Client: Target, a 3-hydroxyacyl-ACP dehydratase from a Saprospiraceae bacterium: MNTLLQGEEIQSYLPQRPPIVMVDKLWHSDEKETLSGLFISEDNLFVENGHLAEPGIMENIAQTAALRAGYFFKKRNLPVPLGFIGSFKNLEIYALPKIGSDIKTTVTLLHEVMDISVFEGGVFQGDTRIASCEIKIFVMDKTKQND

Starting design, an 89-residue minibinder: MVKVKGDLRITKAALKEIQDEAKKDFKNGMSKRDLIREFMRGAYSRMLEDGDDDDDDDDDIVDLPELAPLILAFFKRLDISPRPAFVVR

A model of the two together, with the target as the first chain:
Amino acid sequence: MNTLLQGEEIQSYLPQRPPIVMVDKLWHSDEKETLSGLFISEDNLFVENGHLAEPGIMENIAQTAALRAGYFFKKRNLPVPLGFIGSFKNLEIYALPKIGSDIKTTVTLLHEVMDISVFEGGVFQGDTRIASCEIKIFVMDKTKQND
Amino acid sequence: MVKVKGDLRITKAALKEIQDEAKKDFKNGMSKRDLIREFMRGAYSRMLEDGDDDDDDDDDIVDLPELAPLILAFFKRLDISPRPAFVVR
């Protein structure tokens, strides 16, 4: 299975920069679903006791949503609208992934109302879901904040 | 296992404590990498603790839309470049 993006090219599609980047692969992205990847390295900012801790899981989900927007708009030569996570609901984390493993993370569009997009987030090790949440992203319509 | 009902949020008091600790750590020579880690770990830890504590005293709550620019301003003041995902894209 080939990636759409990997390695340092990810940073062209994200505002986040080292050391807080928490995605390193994009496997798939269409209008409904985006699938990211992350290899859990020993030197990751949020690794504790041999595992990616909760802050890393939370950032991984949020950055997958950011990656969706970056990929969608930049691939179409459109300016990426400014947005932020306005809601992060019903977070459940069932397990923390170990150093040396990979995770895959989905954000799936549930619906859009006005300038708000609602996604279901899910983090997986293989076929096992290890985290879930619902996020809402608010799109800002101010051009002065464009990069 | 973490299970938070409702939206993530942080109290104004918790945020101030985290910011004050980060200012002290900065003055004590903590690296930018460690400052980012400890600040975000603290903030996320407080959000996970305070989950669905539906106590309706909104005067004491910073929700995510309000939190993002505060984190940005704080990191900018410390000359820290990386932006967490909760900060504007």
């Amino acid at each position: 299975m080939n990636t759409l993006l990997q390695g340092e090219e990810i940073q062209s599609y994200l505002p986040q920069r080292p050391p807080i980047v928490m995605v390193d692969k994009l496997w798939h992205s269409d209008e409904k679903e985006t699938l990211s990847g992350l290899f859990i390295s020993e030197d990751n900012l949020f690794v504790e006791n041999g595992h990616l801790a909760e802050p890393g899981i939370m950032e991984n989900i949020a950055q997958t949503a950011a990656l969706r927007a970056g990929y969608f708009f930049k691939k179409r030569n459109l300016p990426v609208p400014l947005g932020f996570i306005g809601s992060f609901k019903n977070l459940e984390i069932y397990a923390l992934p170990k150093i040396g493993s990979d995770i895959k993370t989905t954000v799936t569009l549930l619906h859009e109302v006005m300038d708000i997009s609602v996604f279901e987030g899910g983090v997986f090790q293989g076929d096992t879901r290890i985290a879930s949440c619902e996020i809402k992203i608010f799109v800002m319509d101010k051009t002065k904040q464009n990069d | 296992m973490v299970k938070v009902k409702g939206d993530l949020r942080i109290t104004k008091a918790a945020l101030k404590e985290i910011q004050d600790e980060a200012k002290k750590d900065f003055k004590n020579g903590m690296s930018k990498r460690d400052l980012i880690r400890e600040f975000m770990r603290g903030a996320y830890s407080r959000m996970l603790e305070d989950g669905d504590d539906d106590d309706d005293d909104d005067d004491d709550i910073v929700d995510l839309p309000e939190l993002a620019p505060l984190i940005l301003a704080f990191f900018k003041r410390l000359d820290i470049s990386p932006r967490p995902a909760f900060v504007v894209r």

Where do they meet?

Consultant: The binder's N-terminal loop runs along target residues F88 to Y94. Its second helix lies across target P19, L45, F46 and the helix bearing M58 and E59, while its third helix and C-terminal loop meet the target strand around I85. All structures and binding effects here are computational predictions, with no experimental measurements behind them.

Client: What does R33F do in the binder's second helix?

Consultant: It ranks lower than the starting design, our current lead. Phenylalanine still rests against target P19 and L45, but cannot make arginine's hydrogen bond to the backbone of target D43. Binder D7 also loses contacts.

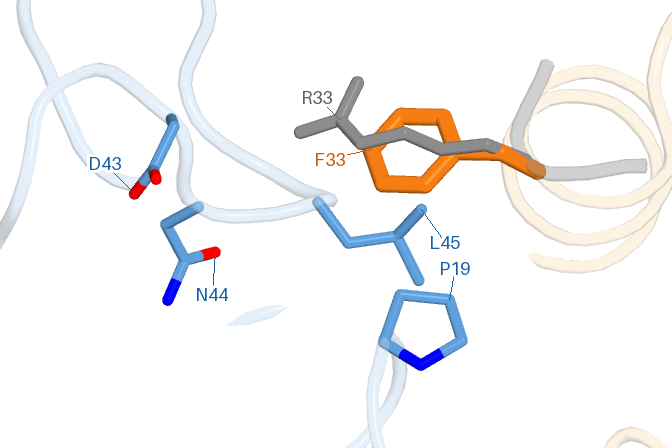
R33F near target P19, D43 and L45, with the old side chain gray, the new one orange and target residues blue. Only one of the repeated predictions is pictured each time, with dashes for its possible hydrogen bonds; the description keeps to bonds found in a majority of the models.

Client: And R33L?

Consultant: Predicted binding is far weaker. The mutant cannot be placed reliably on the target, so its contacts are unknown. Leucine also lacks a side-chain hydrogen-bond donor, though that alone doesn't explain the larger drop.

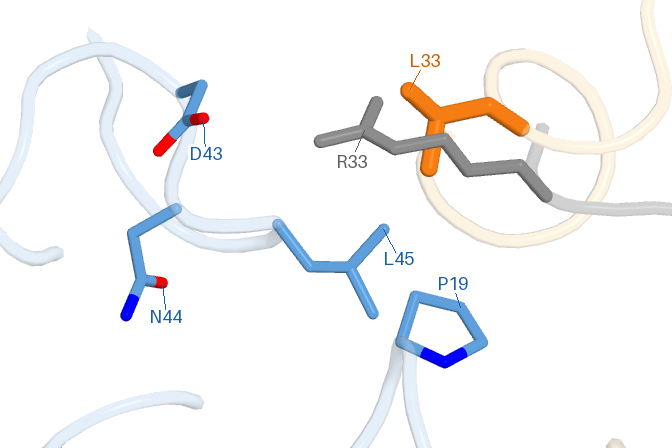
R33L with target P19, D43 and L45.

Client: How about G6E, in the N-terminal loop?

Consultant: This mutant ranks lower. Glutamate keeps the main-chain pairing with target N90 but loses glycine's other hydrogen bond to that residue, and neighboring binder D7 lets go of target S87 and F88. Glycine's flexibility may help the loop fit here.

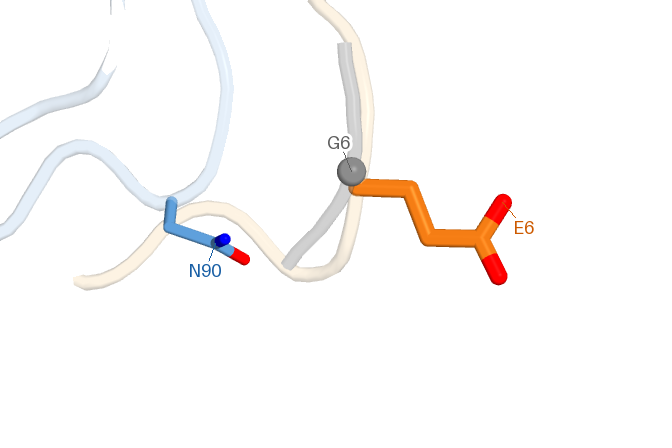
G6E beside target N90.

Client: What happens with P82V and R89Y together, in the C-terminal loop?

Consultant: The pair ranks higher and becomes the current lead. Valine trades proline's contacts with target P18 and P19 for I20. Tyrosine keeps the backbone bond to target G83 and the packing on A66, leaves A69, and reaches P15, A65 and I137. That nonpolar patch plausibly prefers an uncharged side chain, but neither substitution can be credited alone.

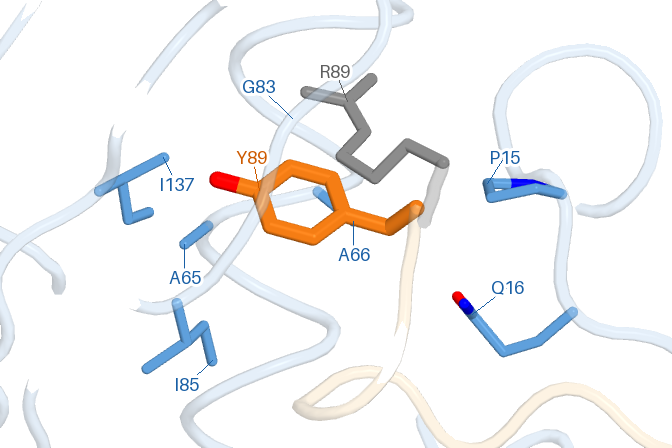
R89Y among target P15, A65, A66, G83 and I137.

Client: And A85S with F86I, in the same loop?

Consultant: Predicted binding is weaker than for the current lead. Serine adds hydrogen bonds to target Q16 and E59 but gives up alanine's packing on A62 and Q63. Isoleucine only grazes target I85, where phenylalanine packs, and binder R83 loses its bond to target Q16. The new polar contacts apparently don't repay those losses.

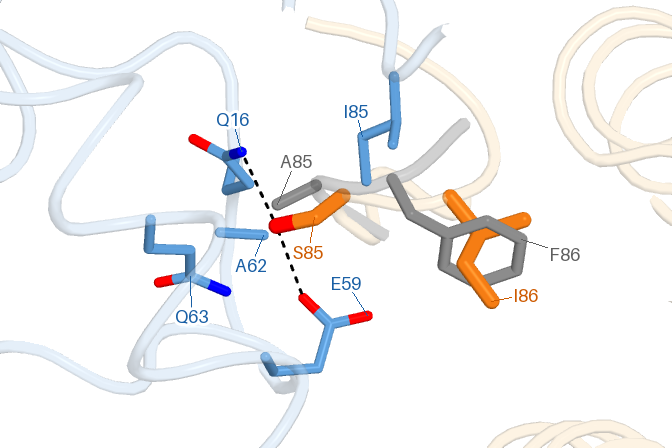
A85S and F86I with target Q16, E59, A62, Q63 and I85.

Client: What about R33M with R41K, both in the second helix?

Consultant: Together they rank lower. Lysine preserves the salt bridge to target E48 and adds contact with F46. Methionine keeps the packing on target P19 and L45 but loses the bond to D43. That loss echoes R33F and is the likelier cause, although lysine's effect isn't isolated.

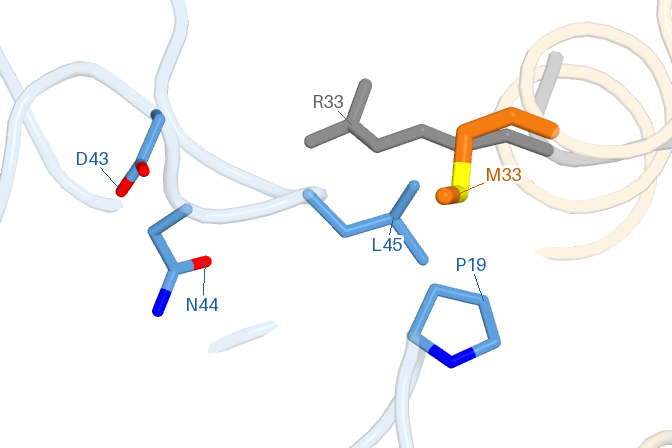
R33M near target P19, D43 and L45.

Client: Does L48I, further along that helix, matter?

Consultant: The ranking is about the same, so the current lead keeps leucine. Both isomers sit against target E54 and M58, suggesting that this spot accepts either branching pattern.

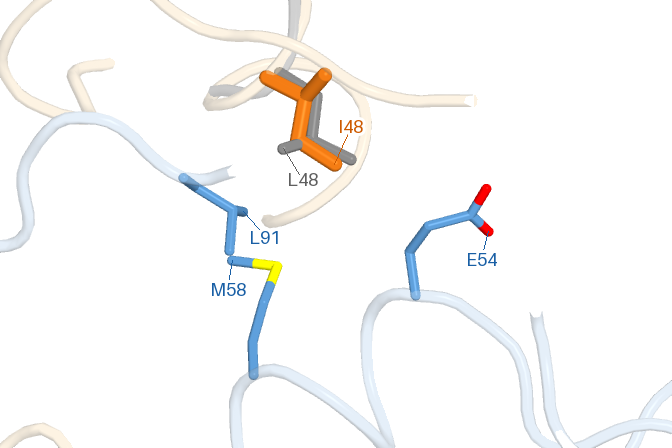
L48I against target E54 and M58.

Client: How does K3I fare, near the N-terminus?

Consultant: It ranks lower. Lysine lies against target E92, whereas isoleucine moves to Y94 and A95 and takes over the backbone pairing with I93 from binder V2. The segment slips along the target, perhaps because lysine's positive charge helps hold it beside the glutamate.

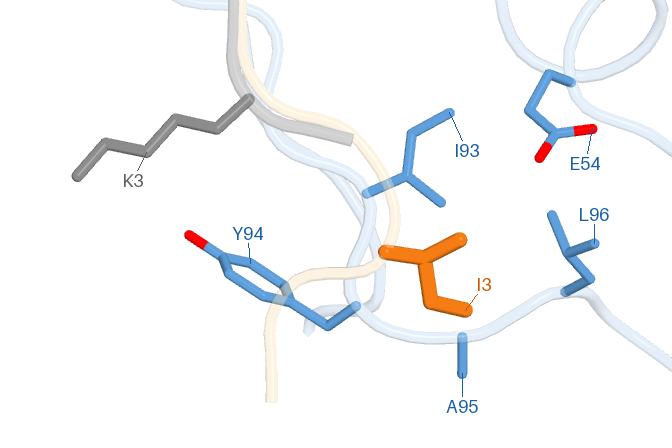
K3I with target I93, Y94 and A95, the old binder superposed on the new pose.

Client: And V88F, near the C-terminus?

Consultant: Predicted binding is essentially unchanged, and valine stays. Phenylalanine gains contact with target G83 but gives up the packing on L82 and a backbone hydrogen bond to Q16. The gain and losses may cancel.

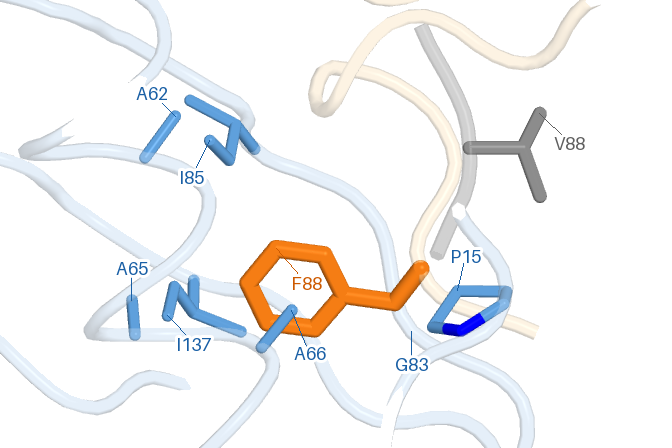
V88F with target P15, A66, G83 and I85.

Client: What do V2W and V4Y do to the N-terminal loop?

Consultant: That mutant ranks far lower. The backbone bonds to target I93 and L91 survive, while position 2 loses its contact with target E54. Large rings may fit poorly where valines suit strand-like pairing, but the contacts hardly explain so large a drop.

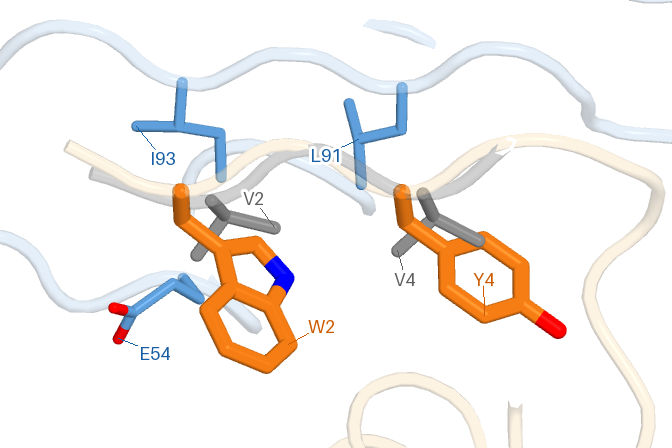
V2W and V4Y alongside target E54, L91 and I93.

Client: What about Y89V, at the binder's C-terminus?

Consultant: Predicted binding is stronger, making this the current lead, with V82 carried along. Valine retains the backbone bond to target G83 and the packing on A66 and I137, while exchanging P15 and A65 for F84 and I85. A compact hydrophobic side chain seems to settle against this strand better than tyrosine does.

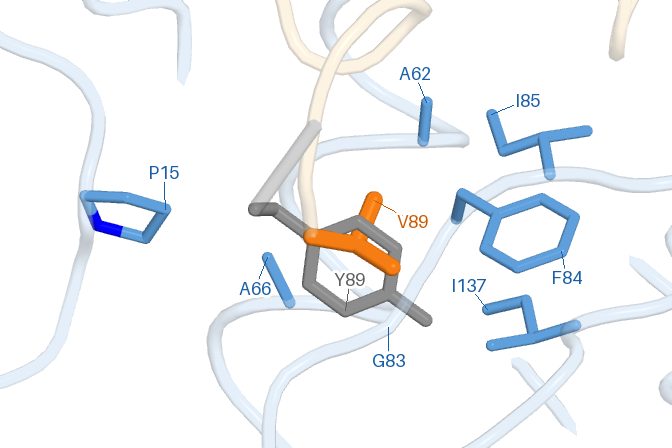
Y89V among target A66, G83, F84, I85 and I137.

Client: And F86S, in the same loop?

Consultant: It ranks lower. In the current lead, the phenylalanine nestles among target M58, A62, I85 and F88. Serine merely brushes target E59 and I85, probably leaving that hydrophobic pocket unfilled. Binder D7 loses contacts too.

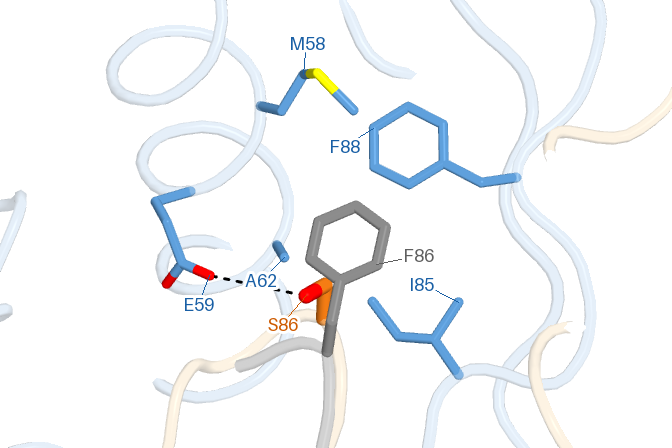
F86S with target M58, E59, A62, I85 and F88.

Client: How does F86Y compare?

Consultant: Here predicted binding is far weaker than for the current lead. Tyrosine keeps only target I85 from that pocket, and binder D7 and P84 also lose contacts. The pocket may have neither room nor a partner for the added hydroxyl.

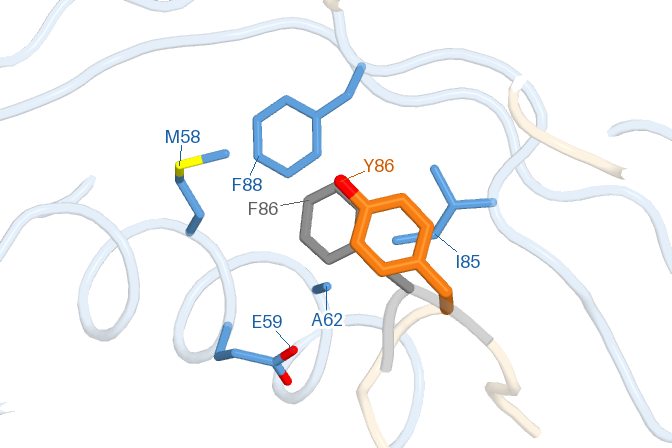
F86Y with target M58, A62, I85 and F88.

Client: What does K5Y do in the N-terminal loop?

Consultant: The substitution ranks lower. Lysine only skims target N90, while tyrosine packs against target L91 and pairs with its backbone. Meanwhile binder V2 leaves target E54 and I93, and binder M1 leaves target Y94. As with K3I, the new contacts seem to come at the cost of the segment's alignment.

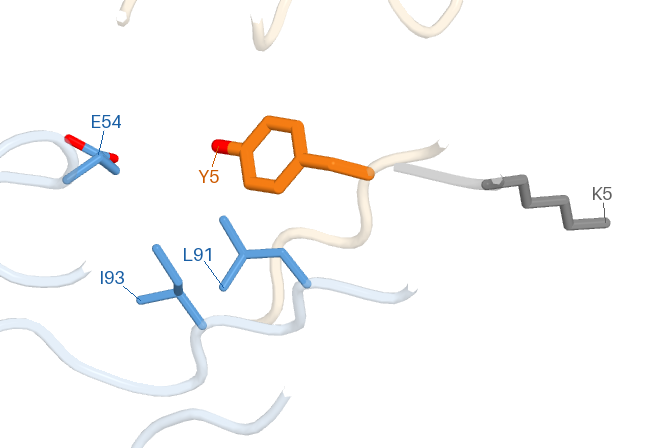
K5Y with target E54, L91 and I93, the old binder superposed on the new pose.

Client: And Y44L in the second helix, with P84V in the C-terminal loop?

Consultant: The combination ranks far lower. Leucine still touches target P55 and M58 and adds E54, but loses tyrosine's packing and hydrogen bond with E59. Valine, like proline, contacts target I20, yet binder R83 loses its bond to target Q16. The missing hydroxyl, a looser loop or both could be responsible.

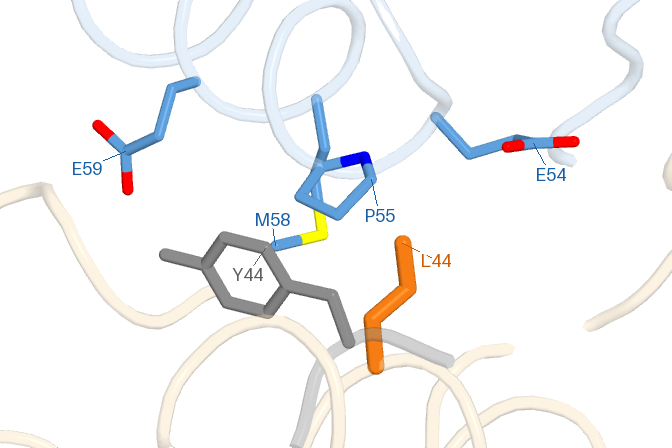
Y44L with target E54, P55, M58 and E59.

Client: What about L8I in the N-terminal loop, with P65S in the third helix?

Consultant: Predicted binding weakens. Isoleucine preserves leucine's packing and backbone bond with target F88. Serine keeps target F84, loses G86 and gains a backbone bond to I85, while binder D7 loses its bond to target F88 and binder R33 leaves target P19. These mixed changes don't single out a cause.

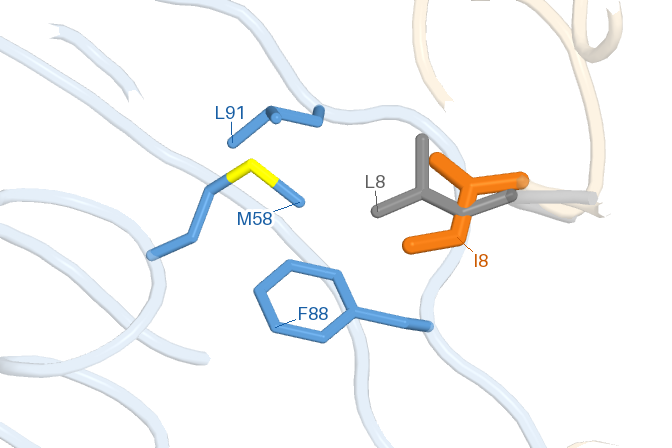
L8I near target M58, F88 and L91.

Client: And P84L, in the C-terminal loop?

Consultant: It ranks far lower. Leucine keeps proline's contact with target I20 and adds E59, but binder F86 loses target A62, and binder I36 shifts from target P19 to I20. Proline restricts the backbone, so it may hold this loop in shape, which would also fit the mutant containing P84V.

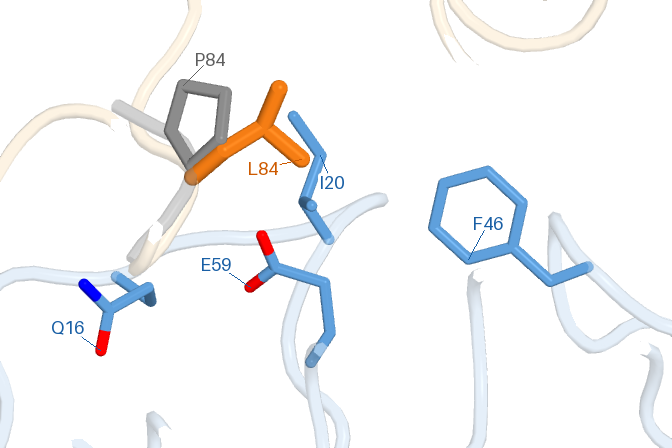
P84L with target Q16, I20, F46 and E59.

Client: Which design comes out best overall?

Consultant: The one carrying P82V and R89V, the latter reached by way of tyrosine. It ranks far higher than the start, and its interface is predicted with confidence.

Final design: MVKVKGDLRITKAALKEIQDEAKKDFKNGMSKRDLIREFMRGAYSRMLEDGDDDDDDDDDIVDLPELAPLILAFFKRLDISVRPAFVVV

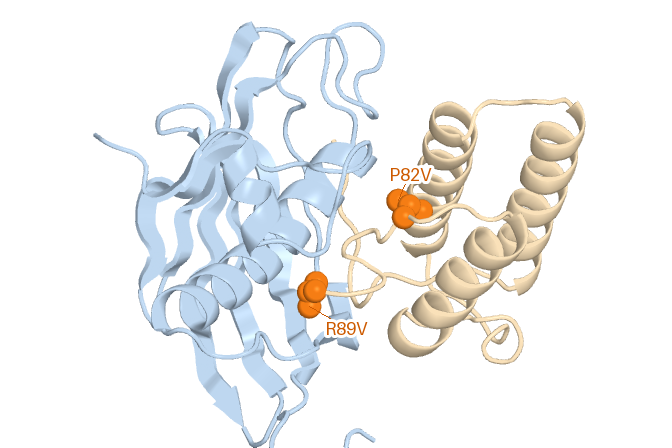
The final complex, target pale blue and binder pale orange, with side chains that differ from the start as orange spheres.

Client: So what does this target want from a binder?

Consultant: The predictions favor a hydrophobic C-terminal loop: a compact valine at 89 against target A66, I85 and I137, phenylalanine at 86 in the pocket of target M58, A62, I85 and F88, and proline at 84 beside target I20. Binder V82 and A85 complete that surface, though neither is assessed alone.

In the second helix, they favor arginine at 33, reaching the backbone of target D43. The best design also keeps binder Y44 bonded to target E59 and a positive charge at 41 facing target E48. At the N-terminus, the favored arrangement is backbone pairing with target F88 to I93, with valines at 2 and 4, lysines at 3 and 5, and glycine at 6.

Binder positions 48 and 88 tolerate the hydrophobic swaps tried, without gain. The predictions argue against hydrophobic replacements at 33, a hydroxyl at 86, replacing the proline at 84, and bulky or hydrophobic N-terminal substitutions, even when they add contacts.